Designing a minibinder against a RES domain-containing protein

The target is a RES domain-containing protein from Marinilabiliaceae, possibly a single domain of the full protein. Its binding site spans short helices, strands and loops, mixing hydrophobic side chains with charged ones.

Target sequence: MAYSLEVYRICKTEYAGDLKGTGAYKVGGRWNTPGNYMLYTSSSVSLSMLEVLVNFSPSTFPEGMSLVIISIPTDSISELSIENLNDKWASLPIDYFSQSVGDAWLESKESLTLTVPSVINPREINYLVNPLHPDFNKVHIKEILPWNFDSRLMWPPLAPPKEGDW

Starting binder, 79 residues: MSSDPEFQRAARRLRAAVDDPELQRRVRASGNHAARGLLRRLREAPDDDEFDELVDIARYGPGDAHHTLETLFRLADQL

The two are predicted to dock like this:
């Protein structure tokens, strides 16, 4: 019996229906070079939030976002542990080694899904999904929901909340 | 659409510098392969709308793509 699990993306609403990883194909990411499709998802909604929030100053408020809840099968998941990575896997700027690892995994098609540590919280994982894998037809959107960040997350960093706002 | 004027200024500076050979040289010297790839895509954009879309995709992009964009912003600002 094949089981499934939920994984999560928070993204601009106009891109919410795209499971092919078109953004990653166009601009690349930590685990892929441009020209390679990869679907980046997170193990929790909270981690998905953090992956987006690092792109904004507290004085900006992202709008037009959706939470995408995605079902993936569990019978084709590989793991990439921190102990098998070089000392720059979490670096800024992004190290080519992590991109080359992801590209090689995509090309091999050895699994549908690869778990990788999150740079934001290395005790948690992100799920990378290969859109060109033969089993990708088992990946589907369960739900797309409007997403609004709590306004307290977007306050200016040095401005304390007013008394009673808590 | 961003309401961040600092971001908009940085994006305009990058657009103005995208074909500057000195930017290309500095990106190559940085050893940042992601930045080389993104700069190539930005240079190949056929118009300002596609350029702006790529910048927006990178800003909100998966897998830390925004750090790649920030690298290009910084290098373009130094010209």
């Amino acid at each position: 019996m094949a089981y499934s699990l939920e994984v999560y993306r928070i993204c601009k609403t106009e891109y919410a229906g795209d499971l092919k990883g078109t953004g990653a194909y166009k601009v690349g990411g930590r685990w892929n070079t441009p020209g390679n499709y990869m679907l980046y998802t997170s193990s929790s909604v909270s981690l998905s939030m953090l992956e987006v929030l690092v792109n904004f100053s507290p004085s900006t408020f992202p709008e037009g976002m959706s939470l995408v809840i995605i079902s993936i099968p569990t019978d084709s998941i590989s793991e990439l542990s921190i102990e098998n990575l070089n000392d720059k896997w979490a670096s800024l700027p992004i190290d080519y080694f992590s991109q080359s690892v992801g590209d090689a995994w995509l090309e091999s098609k050895e699994s549908l899904t690869l778990t990788v540590p999150s740079v934001i919280n290395p005790r948690e994982i992100n799920y990378l999904v290969n859109p060109l894998h033969p089993d990708f037809n088992k990946v589907h959107i369960k739900e797309i929901l409007p997403w609004n960040f709590d306004s307290r997350l977007m306050w200016p960093p040095l401005a304390p909340p007013k008394e009673g706002d808590w | 659409m961003s309401s961040d004027p600092e971001f908009q200024r940085a994006a305009r500076r990058l657009r103005a510098a995208v074909d500057d050979p000195e930017l290309q040289r500095r990106v190559r010297a940085s050893g940042n392969h992601a930045a080389r790839g993104l700069l190539r895509r930005l240079r190949e954009a056929p118009d300002d709308d596609e350029f702006d879309e790529l910048v927006d995709i990178a800003r909100y992009g998966p897998g830390d793509a925004h750090h790649t964009l920030e690298t290009l912003f910084r290098l373009a600002d130094q010209l």

All structures and outcomes here are computed, with a model judging each interface, and nothing is measured. Each mutant is compared with the reference, the best design so far, which at first is the starting binder.

The first mutation, E53K, reverses a charge on the binder's fourth helix, where Glu53 forms a salt bridge with the target's Lys26. By the model, the mutant is about as likely to bind as the reference, which stays unchanged. The bridge is gone and Lys53 only grazes the target's Tyr15, suggesting that this ion pair contributes little.

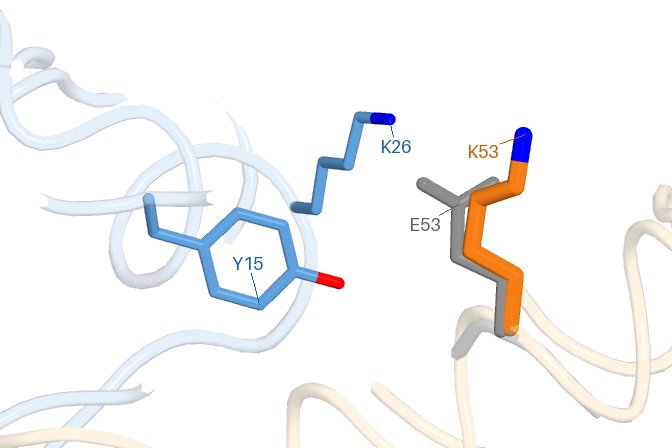
E53K beside the target's Tyr15 and Lys26, with the old side chain in gray, the new one in orange and target residues in blue. Throughout, dashed lines are the polar contacts of just the one model drawn; the discussion ignores those that don't recur across predictions.

G61R adds a long side chain to the loop after that helix, where Gly61 has only a glancing contact with the target's Asn55. The change is computed to be roughly neutral and is not kept. Arg61 packs against the target's Gly23, Ala24, Val27 and Tyr40 and hydrogen-bonds to the Gly28 backbone. However, the binder's Pro62 loses the target's Ala24 and its Gly63 loses a backbone bond to Arg30, so gains and losses may cancel.

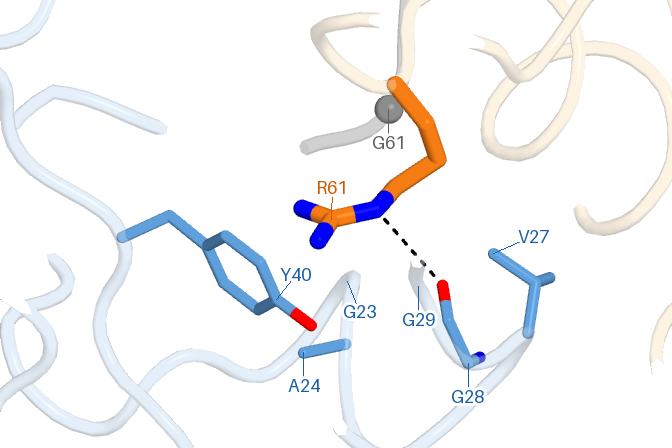
G61R with the target's Gly23, Ala24, Val27, Gly28 and Tyr40.

In L54E, an acid replaces a fourth-helix leucine that rests against the target's Lys26. This mutant is less likely to bind, by the model, and is set aside. Its pose is too uncertain for contacts to be read, so the cause remains open.

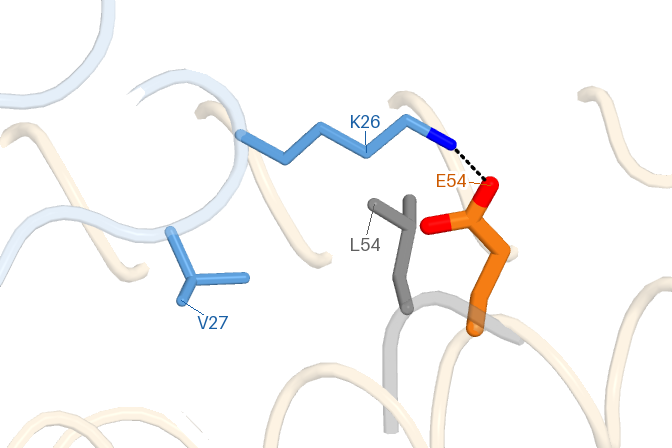
L54E near the target's Lys26 and Val27.

E50Y alters the same helix at Glu50, which just brushes the target's Lys26. The mutation is computed to be favorable, and the mutant becomes the reference. Tyr50 packs on Lys26 and hydrogen-bonds to its backbone, probably because a tyrosine can cover the lysine's nonpolar stem while offering a hydroxyl. Nearby, the binder's Arg41 trades its bonds to the target backbone for one to the Tyr25 side chain, and the binder's Leu38 reaches the target's Pro34.

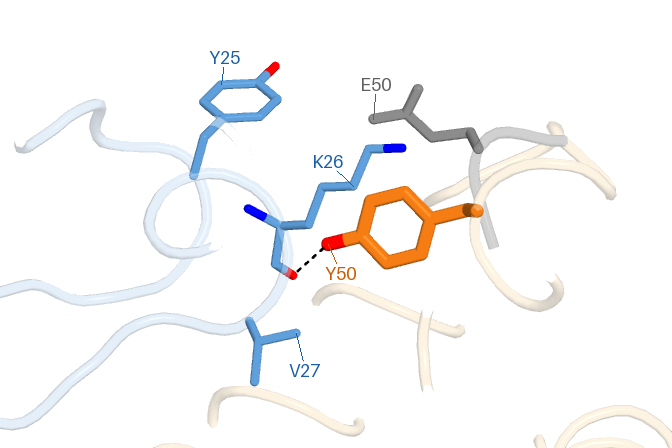
E50Y with the target's Tyr25, Lys26 and Val27, the old binder laid onto the new pose.

R59T shortens Arg59, which lies against the target's Phe56 at the end of the fourth helix. The model rates this mutant less likely to bind. Thr59 hardly reaches the ring, so the arginine's length may matter here.

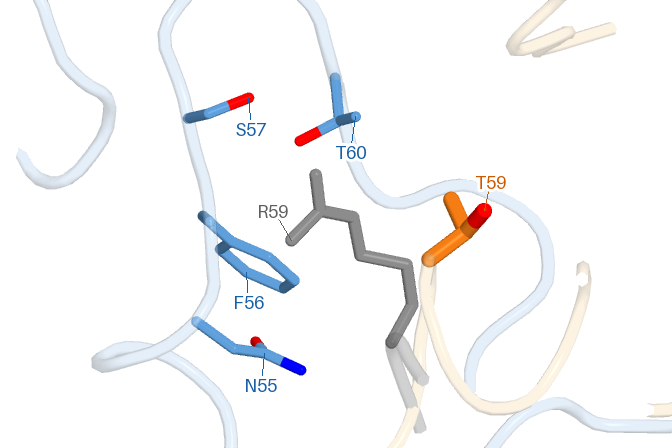
R59T beside the target's Asn55, Phe56, Ser57 and Thr60.

On the binder's fifth helix, L69I swaps a leucine that packs on the target's Val27 for its isomer. The computed effect is strongly unfavorable. Ile69 keeps no consistent contact with the target, and the hydrogen bonds from the binder's Arg41 to Tyr25 and from its Tyr50 to Lys26 disappear. Branching closer to the backbone probably fits this spot poorly, despite the similar hydrophobicity.

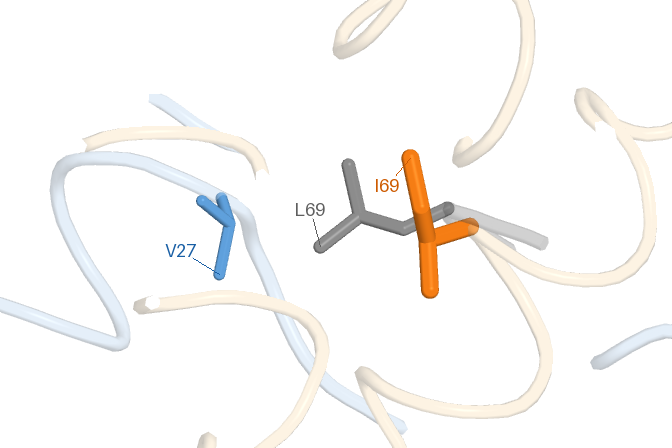
L69I next to the target's Val27.

I57Y enlarges Ile57, a fourth-helix residue lying across the target's Gly23, Lys26 and Val27. Binding becomes less likely, by the model. Tyr57 keeps all three contacts and adds the target's Tyr15, but the same Arg41 and Tyr50 hydrogen bonds are lost. The ring may be too bulky to leave its neighbors in place.

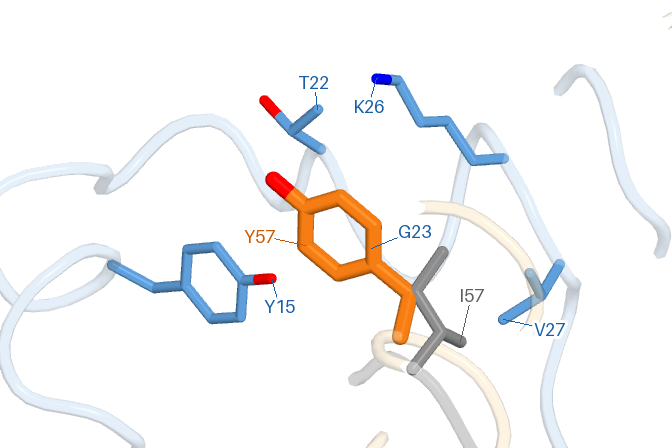
I57Y among the target's Tyr15, Gly23, Lys26 and Val27.

The H67S mutant trims a fifth-helix histidine that packs on the target's Leu92 and Pro93. It is computed to be unfavorable. Ser67 only skims Leu92 and Ile94, and is presumably too small to cover this hydrophobic loop.

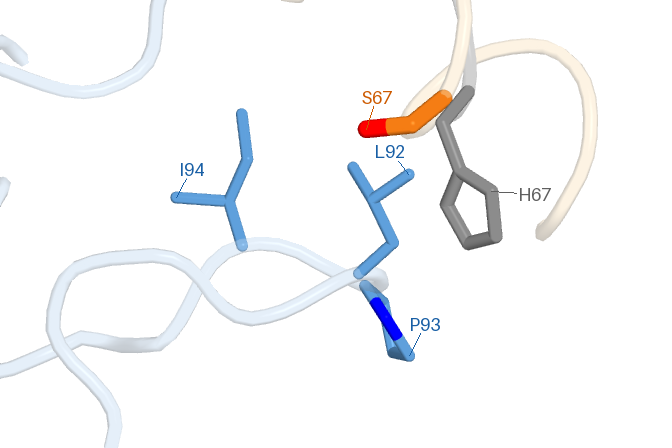
H67S facing the target's Leu92, Pro93 and Ile94.

D64G removes the side chain of Asp64, a binder loop residue that forms a salt bridge with the target's Arg30 and packs on Ile94. By the model, the mutant is more likely to bind, and it takes over as the reference. Gly64 itself makes little contact, but the binder's Arg59 gains a backbone hydrogen bond to the target's Asn55, and its Tyr60 reaches the target's Cys11 and Val52. Glycine may let the loop settle more closely, or it may help to remove a charge from beside Ile94.

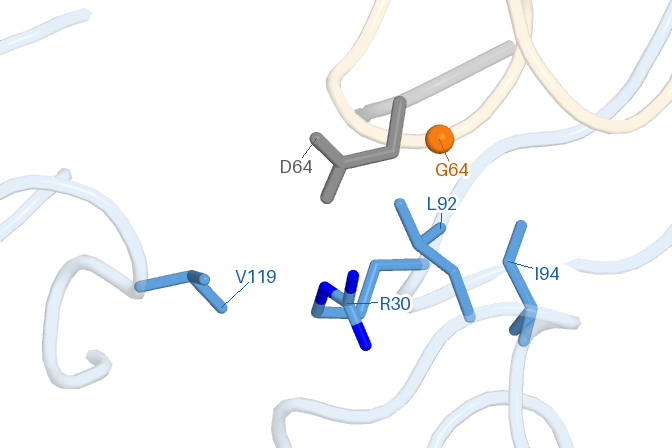
D64G near the target's Arg30, Leu92 and Ile94.

R41M acts on the third helix, where Arg41 hydrogen-bonds to the target's Tyr25 and packs on Pro34. The mutation is computed to be highly unfavorable. Met41 packs on Lys26 and Pro34 but loses the hydrogen bond, and the binder's Asp56 loses its salt bridge to the target's Lys12. The arginine's polar tip seems to provide something that packing cannot replace.

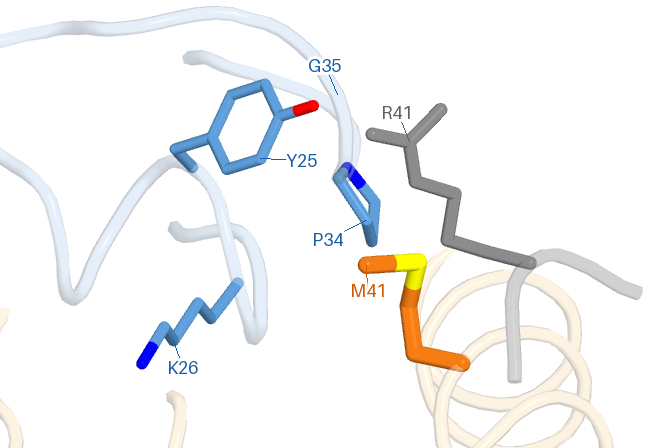
R41M with the target's Tyr25, Lys26 and Pro34.

P62I replaces the binder's loop proline, which nestles against the target's Gly23, Ala24, Gly29 and Tyr40. The model makes this mutant less likely to bind. Ile62 sits on the target's Glu51 and Val52 instead, suggesting that the compact, rigid proline holds the loop in its original niche.

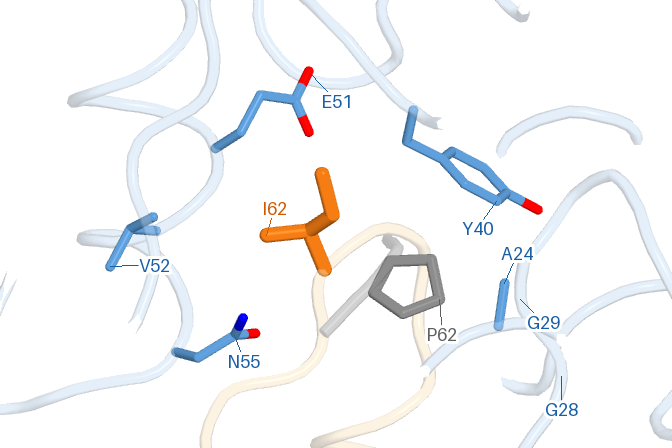
P62I among the target's Ala24, Gly29, Tyr40, Glu51 and Val52.

R59W returns to Arg59, which now makes hydrogen bonds with the target's Asn55 as well as packing on Phe56. This mutant is much less likely to bind, by the model. Trp59 makes neither bond and has only slight contact with Phe56. Taken with the threonine result, this points to a preference for a long, flexible, polar side chain.

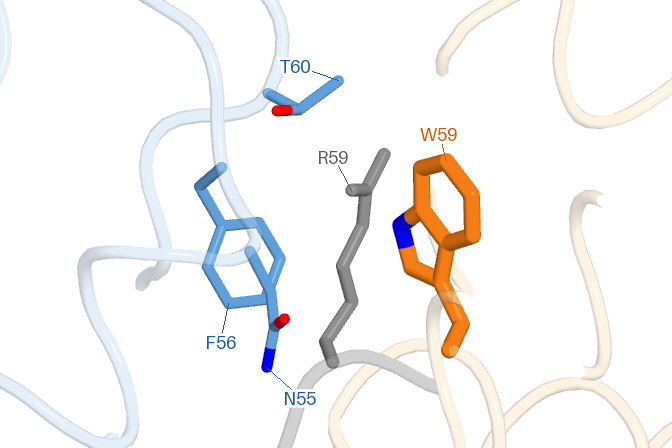
R59W beside the target's Asn55, Phe56 and Thr60.

R41A cuts back the arginine that contacts the target's Tyr25 and Pro34 to a methyl group. The outcome is computed to be strongly unfavorable. Ala41 loses both contacts and scarcely meets Lys26. Since methionine keeps the Pro34 contact and also fares badly, the shared loss of arginine's charged, hydrogen-bonding group is the likelier cause.

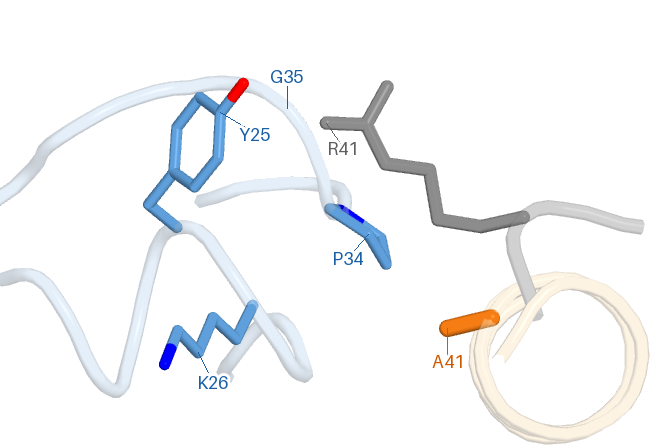
R41A with the target's Tyr25, Lys26 and Pro34.

G63S adds a hydroxyl-bearing side chain at Gly63, a binder loop residue joined backbone to backbone with the target's Arg30. The model finds the mutant more likely to bind, making it the new reference. Ser63 keeps that hydrogen bond and adds another to Arg30, while the binder's Tyr60 gains contact with the target's Pro62. Serine appears small enough to reinforce the link without displacing the loop.

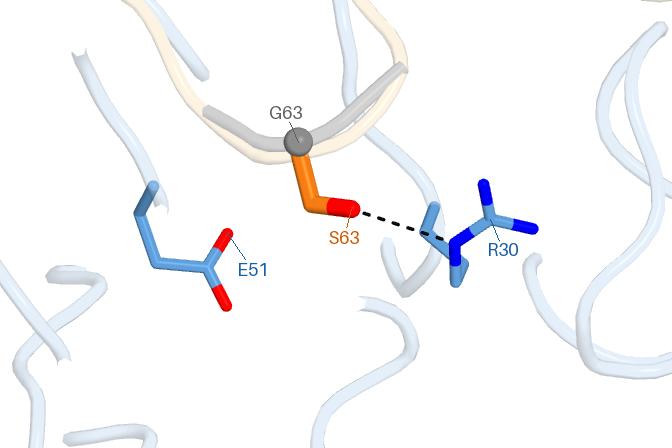
G63S next to the target's Arg30 and Glu51.

Y60V shrinks Tyr60, which sits at the end of the fourth helix among the target's Cys11, Lys12, Val52, Phe56, Pro62 and Met65. Binding is far less likely, by the model. Val60 reaches only Phe56 and Met65, probably leaving much of this largely hydrophobic pocket empty.

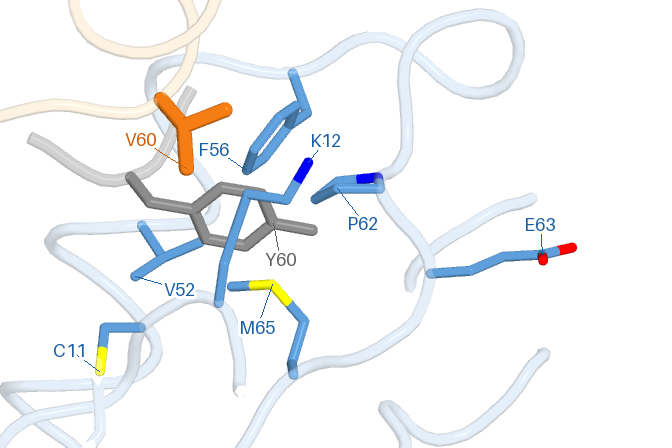
Y60V among the target's Cys11, Lys12, Val52, Phe56, Pro62 and Met65.

R59W is now tried in the reference carrying Ser63, where Arg59 still bonds to the target's Asn55 and packs on Phe56. Once more it is computed to be very unfavorable. Trp59 does pack on Phe56 this time, yet the Asn55 bonds are again missing, so contact with the ring alone seems insufficient.

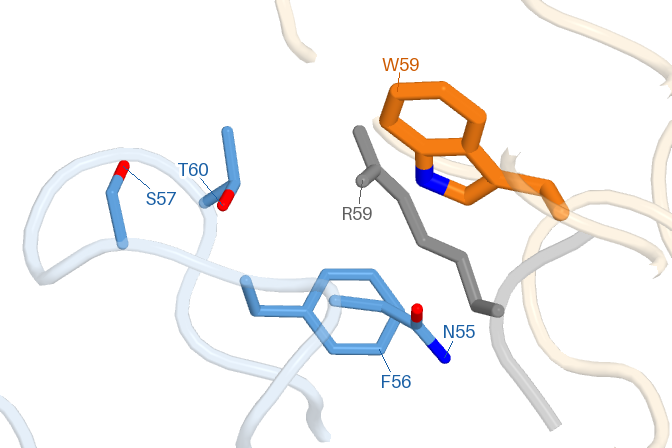
R59W in the Ser63 binder, beside the target's Asn55, Phe56, Ser57 and Thr60.

The best design carries E50Y, D64G and G63S. By the model, it is far more likely to bind than the starting binder, and its interface is predicted with confidence.

Final sequence: MSSDPEFQRAARRLRAAVDDPELQRRVRASGNHAARGLLRRLREAPDDDYFDELVDIARYGPSGAHHTLETLFRLADQL

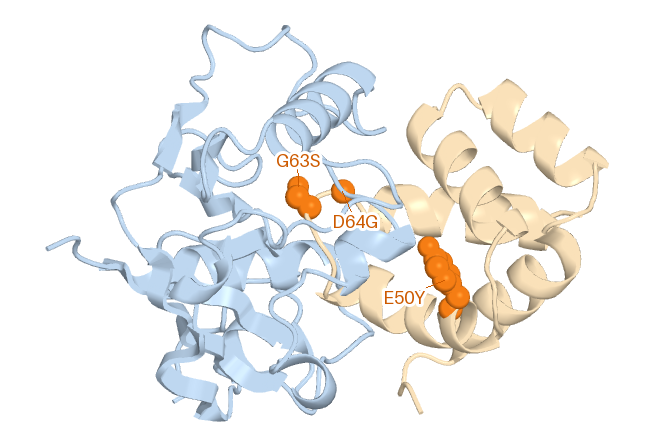
The whole final complex, with the target in pale blue, the binder in pale orange and the side chains that differ from the start as orange spheres.

For this target, the predictions favor a large aromatic at binder position 60, in the pocket by the target's Val52, Phe56 and Met65, flanked by arginines at 41, facing Tyr25, and 59, facing Asn55 and Phe56. Around the target's Lys26 and Val27 they favor Tyr50, Ile57 and Leu69, with shape mattering as well as hydrophobicity, while His67 covers the target's Leu92 and Pro93. The binder's loop does best with Pro62, a small hydrogen-bonding residue at 63 for the target's Arg30, and glycine at 64. Salt bridges from positions 53 and 64 appear dispensable. The predictions argue against replacing either arginine, shrinking positions 60 or 67, enlarging 57, putting isoleucine at 62 or 69 and, less certainly, placing an acid at 54.